Mutations in a nanobody directed at a putative endonuclease from Algoriphagus

Target, a putative Algoriphagus endonuclease (possibly a single domain): MDEFVVYILFSPSTGKTYTGMTSDLITRFNFHNFKSTKGFTTRYRPWMVVFVEFFDSKKDALKREKELKSGKGRDWVKNYVLPNFH

Starting nanobody (VHH), numbered sequentially: QVQLVESGGGLVQTGGSLRLSCAASGRTSSILVVGWFRQAPGKEREFVSSIILKIGSTFYANSVKGRFTISRDNAKNTVYLQMNSLKAEDTAVYYCAAAVSRGVLLRVQGTYNYWGQGTQVTVSS

In silico complex, binder last:
Amino acid sequence: MDEFVVYILFSPSTGKTYTGMTSDLITRFNFHNFKSTKGFTTRYRPWMVVFVEFFDSKKDALKREKELKSGKGRDWVKNYVLPNFH
Amino acid sequence: QVQLVESGGGLVQTGGSLRLSCAASGRTSSILVVGWFRQAPGKEREFVSSIILKIGSTFYANSVKGRFTISRDNAKNTVYLQMNSLKAEDTAVYYCAAAVSRGVLLRVQGTYNYWGQGTQVTVSS
């Protein structure tokens, strides 16, 4: 069974979030938090994983990732995810 | 249905260690995430640690990071919380919780579907 994870990172110091999809969450989290030298996630370290969603197919995981990155998805993150963190 | 039973709580002095166990039974193949939460008297239940069972990814509250370690034994359907360097502020009832839903807010108690009865941990000076 293939395992794909859509995840949301939260930066406690800045309040920023990042949404991604991966088949290897540990490696990808370490990339964002320690290894990447460019891009959005390097600006707002440290990150913590606050949401995970599991999929059997890459197609469904990519679709969900795109939904969460859309305007409605960003509203969902703001209203559902972020109120649990201060 | 899933049943969770915590064990391993007790009285320990500051600086000491305890290992909590969370034994799962019933439809254990449905469990995606196990979390530990704790509740001190007069306080709200708070997140301690969680583990994604299939891939082994672990997450911790900042207050316990470096002192507590969550682990799993999938053959025994058991999750452990190793608690080292215990402090008075760690005194609480500790609950394990299981999430069977595809989407999980790892640090939020409401996302977990099944709960154990709790085990008391008391840290004295």
């Amino acid at each position: 069974m293939d395992e794909f994870v859509v995840y949301i990172l939260f930066s406690p110091s800045t309040g920023k979030t990042y949404t991604g999809m991966t088949s290897d969450l540990i490696t990808r989290f370490n990339f964002h938090n320690f290894k990447s030298t460019k891009g959005f996630t390097t600006r707002y370290r440290p990150w913590m994983v606050v949401f995970v969603e599991f999929f059997d197919s890459k197609k469904d995981a990519l679709k969900r990732e795109k939904e969460l990155k859309s305007g409605k998805g960003r509203d969902w993150v703001k209203n559902y995810v972020l109120p649990n963190f201060h | 249905q899933v049943q969770l039973v915590e064990s391993g709580g007790g009285l320990v002095q500051t600086g000491g260690s305890l290992r909590l166990s969370c034994a799962a039974s019933g439809r254990t193949s449905s469990i995606l995430v196990v979390g530990w939460f704790r509740q001190a008297p007069g306080k709200e239940r708070e997140f301690v640690s969680s583990i994604i069972l299939k891939i082994g990814s672990t997450f911790y509250a900042n207050s316990v990071k470096g002192r507590f370690t969550i682990s799993r034994d999938n053959a025994k359907n058991t999750v452990y919380l190793q608690m080292n360097s215990l402090k008075a502020e760690d005194t609480a009832v500790y609950y394990c919780a299981a999430a069977v839903s595809r989407g999980v807010l790892l640090r939020v108690q409401g996302t977990y579907n099944y709960w154990g009865q709790g085990t008391q941990v008391t840290v004295s000076s």

All structures and effects on binding came from computation rather than experiment.

(1) L105I altered a CDR3 leucine that rested against target Phe51, Tyr80 and Val81. Predicted binding was far weaker, and the starting nanobody remained the parent sequence. Ile105 met target Trp76 instead of Tyr80, and although binder Ile55 gained contacts, Val33, Ser57 and Leu106 lost some. Branching near the backbone may have fitted this hydrophobic patch poorly and shifted the nanobody.

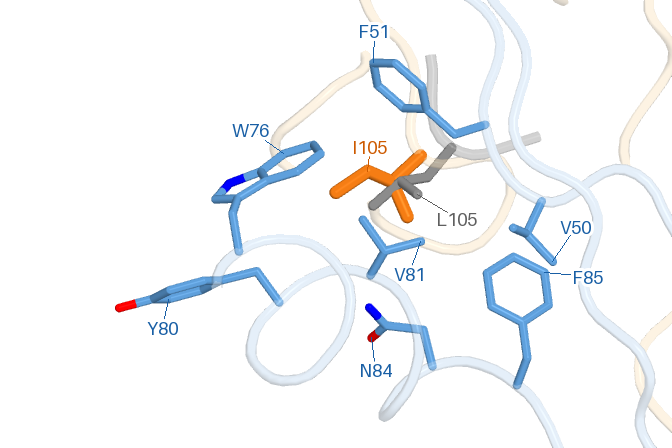
L105I, with the old side chain in gray, the new one in orange and target residues, including Phe51, Trp76, Tyr80 and Val81, in blue. Only one of the repeated predictions is pictured each time, with dashes for its possible hydrogen bonds; some don't hold up in repeat predictions, and the text doesn't count them.

(2) K54R replaced a CDR2 lysine that grazed target Met1 and Glu3. Predicted binding was essentially unchanged, and the mutation was not kept. Arg54 lay against both residues and formed a salt bridge with Glu3, but these closer contacts brought no evident benefit.

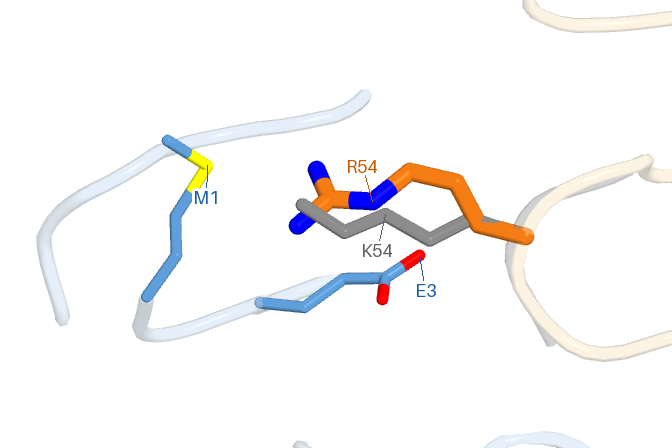
K54R beside target Met1 and Glu3.

(3) R102L and V104Q changed CDR3 residues whose backbones were hydrogen-bonded to those of target Phe54 and Val52, respectively. The design was far inferior by the score and was discarded. It could not be placed reliably on the target. Pairing with the target strand may depend on these side chains, although their effects were not separated.

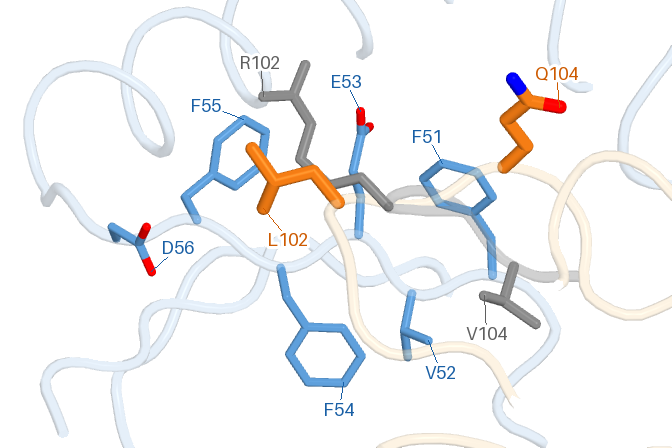
R102L and V104Q along target residues Phe51 to Asp56.

(4) G103L and V104L enlarged neighboring CDR3 residues. Gly103 had brushed target Phe51, Val52 and Glu53, while Val104 paired with the backbone of Val52. The design was predicted to bind much worse and was dropped. No dependable binding mode emerged, possibly because the added bulk crowded the target strand.

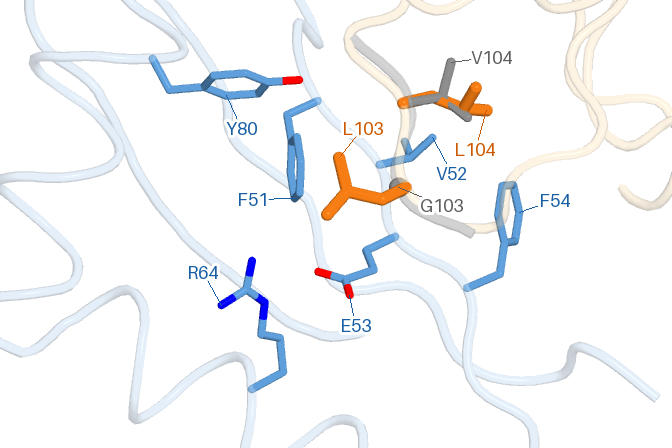
G103L and V104L near target Phe51, Val52, Glu53 and Phe54.

(5) V104Q and L106E introduced polar side chains into CDR3. Val104 had paired with the backbone of target Val52, and Leu106 with that of Val50 while also contacting Val49 and Val52. The combination was computed to be highly unfavorable and was set aside. The structure of the complex was uncertain, but burying polar groups on this nonpolar strand would plausibly be costly.

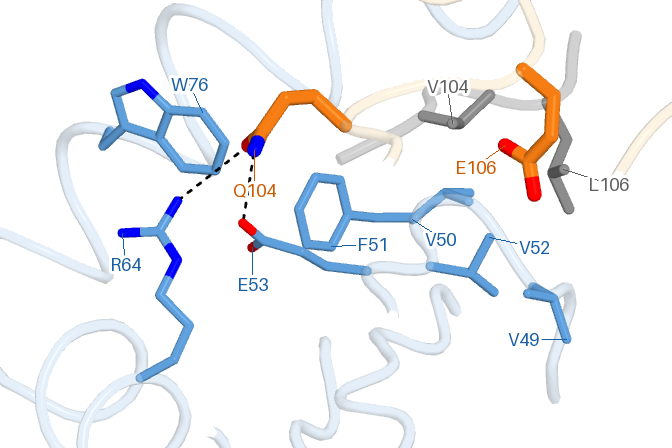
V104Q and L106E along target residues Val49 to Glu53.

(6) S57D replaced a CDR2 serine that lay against target Ile26. The design was comparable to the parent sequence by the score and was not adopted. Asp57 kept the contact and added a hydrogen bond to the Ile26 backbone, whose value may have been offset by the cost of desolvating a carboxylate.

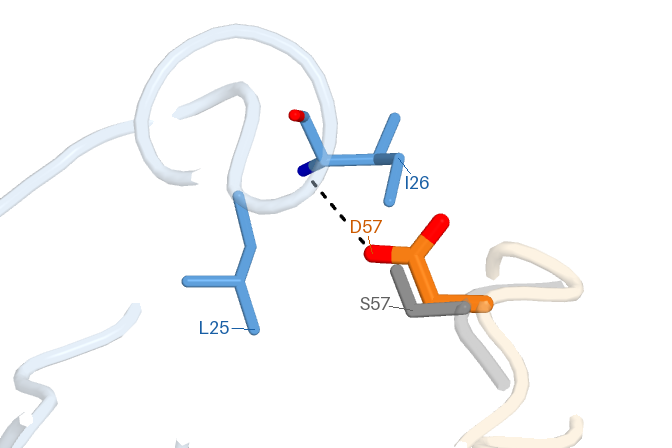
S57D beside target Leu25 and Ile26.

(7) L32K changed a CDR1 leucine touching target Phe54, and R107Y a CDR3 arginine touching target Met48 and Phe85. Together they were predicted to improve binding, and both entered the parent sequence. Lys32 stayed on Phe54 and formed a salt bridge with target Asp2, Tyr107 added target Val50 to the arginine's contacts, and binder Arg102 reached target Glu53. The aromatic ring probably suited its nonpolar surroundings and the lysine the acidic N-terminal segment, but neither mutation was tested alone.

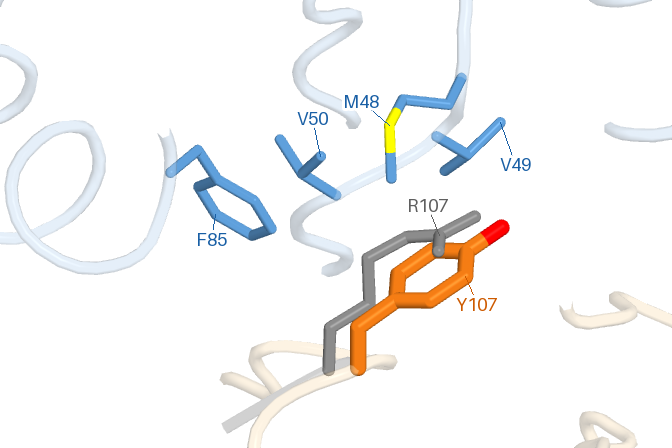
R107Y among target Met48, Val49, Val50 and Phe85.

(8) F59V shortened a CDR2 residue resting on target Val49, and S101Q lengthened a CDR3 residue in marginal contact with target Phe54. Predicted binding was weaker, so neither was retained. Val59 scarcely reached Val49 and Gln101 made no persistent contact, although binder Leu106 gained packing against target Val50. Loss of the aromatic ring was a plausible cause.

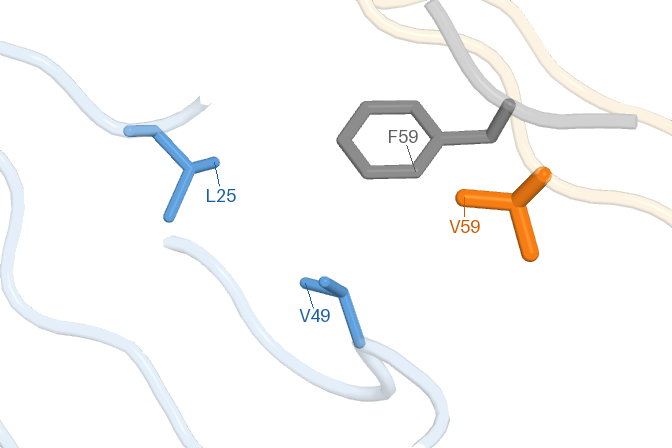
F59V near target Leu25 and Val49.

(9) L105Y and Y107F were combined in CDR3, where Leu105 had contacted target Phe51, Tyr80 and Val81, and Tyr107 target Met48, Val50 and Phe85. The pair was predicted to impair binding severely and was rejected. Phe107 kept those partners, whereas Tyr105 exchanged Tyr80 for target Trp76, and binder Arg102 lost target Glu53. The same exchange had accompanied L105I, suggesting a poor fit at position 105, though removal of the Tyr107 hydroxyl may have contributed.

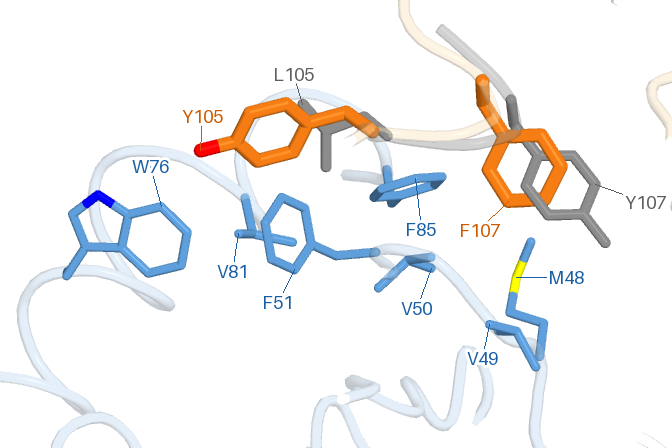
L105Y and Y107F with target Met48, Val50, Phe51, Trp76, Val81 and Phe85.

(10) K54R was made in the updated parent sequence, where Lys54 only skimmed target Met1 and Asp2. It was computed to be roughly neutral and was left out. Arg54 settled against both residues and formed a salt bridge with target Glu3, while binder Arg102 gained packing on target Phe54. Contacts with a presumably mobile chain end may have been worth little.

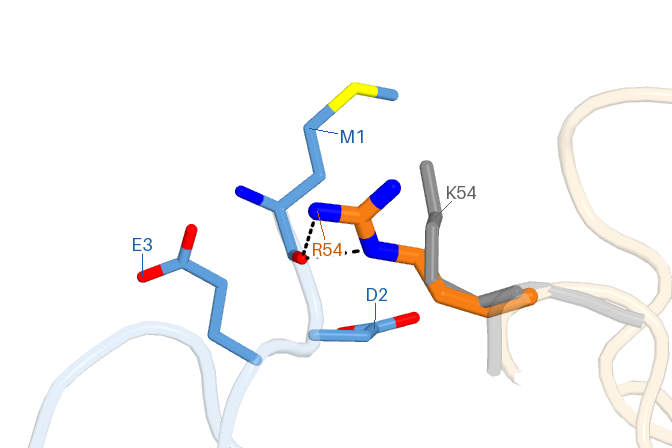
K54R beside target Met1, Asp2 and Glu3.

(11) L106W enlarged the CDR3 leucine that contacted target Val49 and Val52 and paired with the Val50 backbone. Predicted binding was much weaker, and the leucine was retained. Trp106 touched all these valines and hydrogen-bonded to the Val49 backbone, but the backbone pairing with Val50 disappeared. The bulky indole probably pulled the loop out of alignment with the strand.

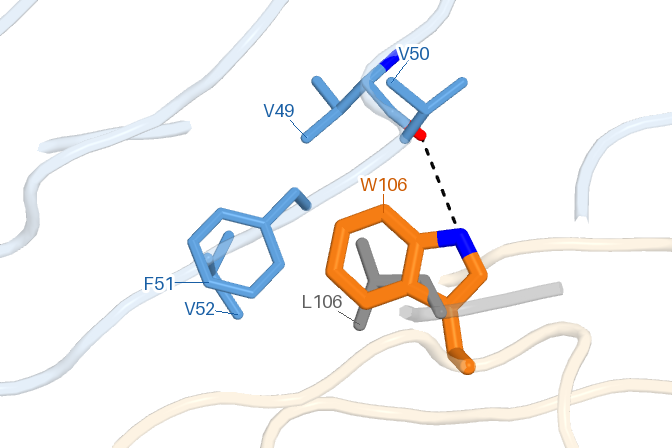
L106W against target Val49, Val50, Phe51 and Val52.

(12) I52F replaced a CDR2 isoleucine lying on target Val52 and Phe54. This design was superior by the score and became the parent sequence. Phe52 kept those contacts and also reached target Leu25, apparently filling the hydrophobic space between strand and helix more fully. Binder Lys54 gained salt bridges with target Glu3 and Asp56, while binder Lys32 lost its bridge to target Asp2 and binder Arg102 its contact with target Glu53.

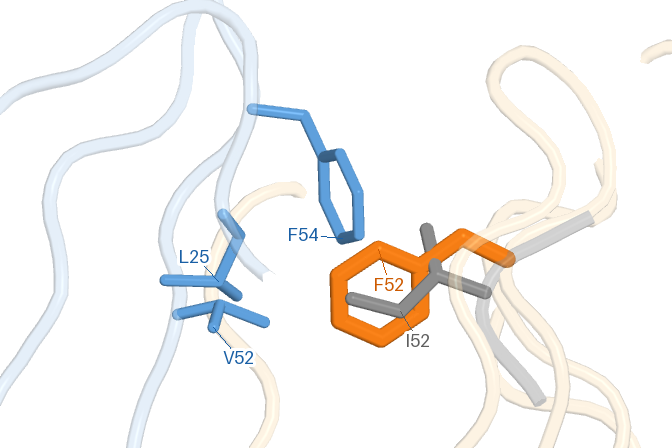
I52F among target Leu25, Val52 and Phe54.

(13) V33Y changed a CDR1 valine on target Phe54, and F59Y a CDR2 phenylalanine that now contacted target Leu25, Ile26 and Val49. The design was predicted to bind far worse and was abandoned. Its position on the target was unresolved, so contacts offered no explanation. Excess bulk at position 33 or a buried hydroxyl at 59 could have been responsible.

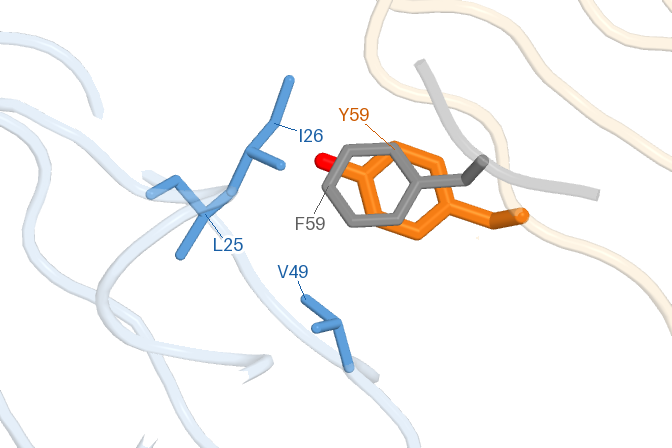
F59Y near target Leu25, Ile26 and Val49.

(14) K54R and I55K were paired in CDR2. Lys54 had contacted target Met1 and formed salt bridges with Glu3 and Asp56, whereas Ile55 hardly reached Glu3. Predicted binding was stronger, and both mutations joined the parent sequence. Lys55 hydrogen-bonded to the backbone of target Ser23, and Arg54 kept the bridge to Asp56 but not to Glu3. Binder Arg102 gained a salt bridge with target Glu53, while binder Tyr107 lost a hydrogen bond to the target Val49 backbone. Because K54R alone had been neutral in earlier backgrounds, the gain may have come from Lys55 or from the combination.

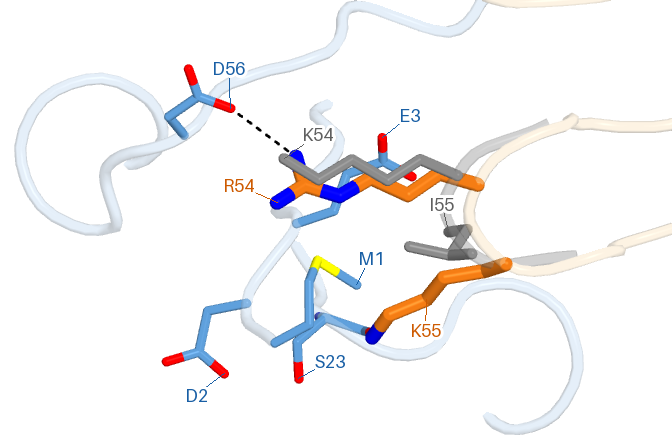
K54R and I55K with target Met1, Glu3, Ser23 and Asp56.

(15) F52W enlarged the CDR2 ring seated on target Leu25, Val52 and Phe54. The mutation was computed to be unfavorable and was not carried forward. Trp52 hydrogen-bonded to target Glu3 and reached Val5 but left Val52, and binder Phe59 lost target Ile26. Tryptophan was probably too large to sit where phenylalanine had.

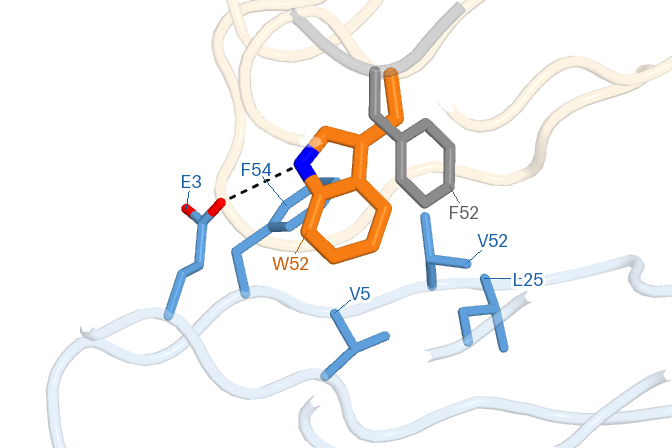
F52W among target Glu3, Val5, Leu25, Val52 and Phe54.

(16) G103N and V104I changed the CDR3 glycine that skirted target Phe51, Val52 and Glu53 and the valine paired with the Val52 backbone. The design was inferior by the score and was not kept. Asn103 pressed against Phe51 and Glu53, and Ile104 preserved the backbone bond. These contacts did not explain the result, though the loop may need the small size or flexibility of glycine.

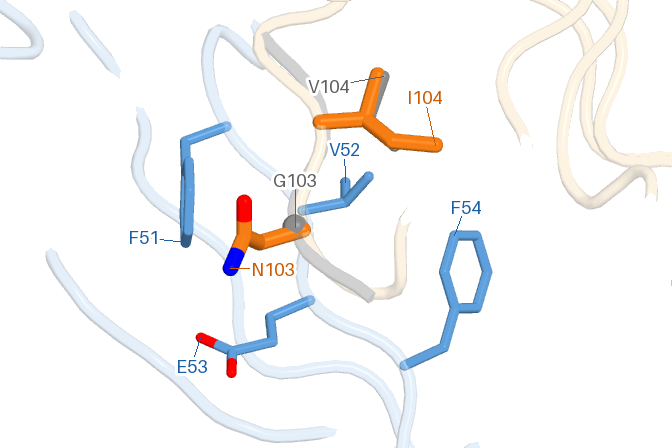
G103N and V104I along target residues Phe51 to Phe54.

Design 14 was the best overall. It carried L32K, I52F, K54R, I55K and R107Y, its interface was modelled with confidence, and it was predicted to bind far better than the starting nanobody.

Final sequence: QVQLVESGGGLVQTGGSLRLSCAASGRTSSIKVVGWFRQAPGKEREFVSSIFLRKGSTFYANSVKGRFTISRDNAKNTVYLQMNSLKAEDTAVYYCAAAVSRGVLLYVQGTYNYWGQGTQVTVSS

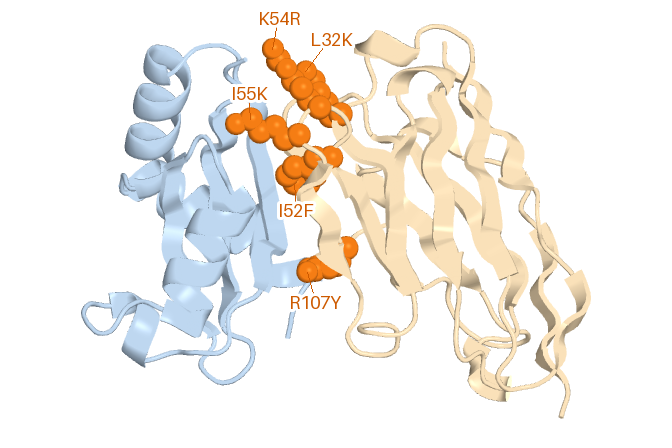
The final complex, with the target in pale blue, the nanobody in pale orange and the side chains that differ from the start as orange spheres.

Overall, the predictions favored a binder whose CDR3 ran along the target strand, with the backbones of Arg102, Val104 and Leu106 bonded to target Phe54, Val52 and Val50. Around this pairing they favored closely fitted hydrophobic side chains: leucine at 105 against target Phe51, Tyr80 and Val81, leucine at 106 against target Val49 and Val52, and phenylalanine, rather than isoleucine or tryptophan, at 52 between target Leu25, Val52 and Phe54.

Paired mutations gave less direct support for binder Val33 on target Phe54, binder Phe59 on target Leu25, Ile26 and Val49, and binder Tyr107 on target Met48, Val50 and Phe85. The same held for basic residues at binder positions 32, 54 and 55, near the target's acidic loops, although an added salt bridge or hydrogen bond did not by itself ensure a predicted gain. The predictions disfavored isoleucine at 105 and tryptophan at 52 or 106, along with every design that replaced binder Gly103, Val104 or Phe59, put tyrosine at 105 or placed a charge at 106.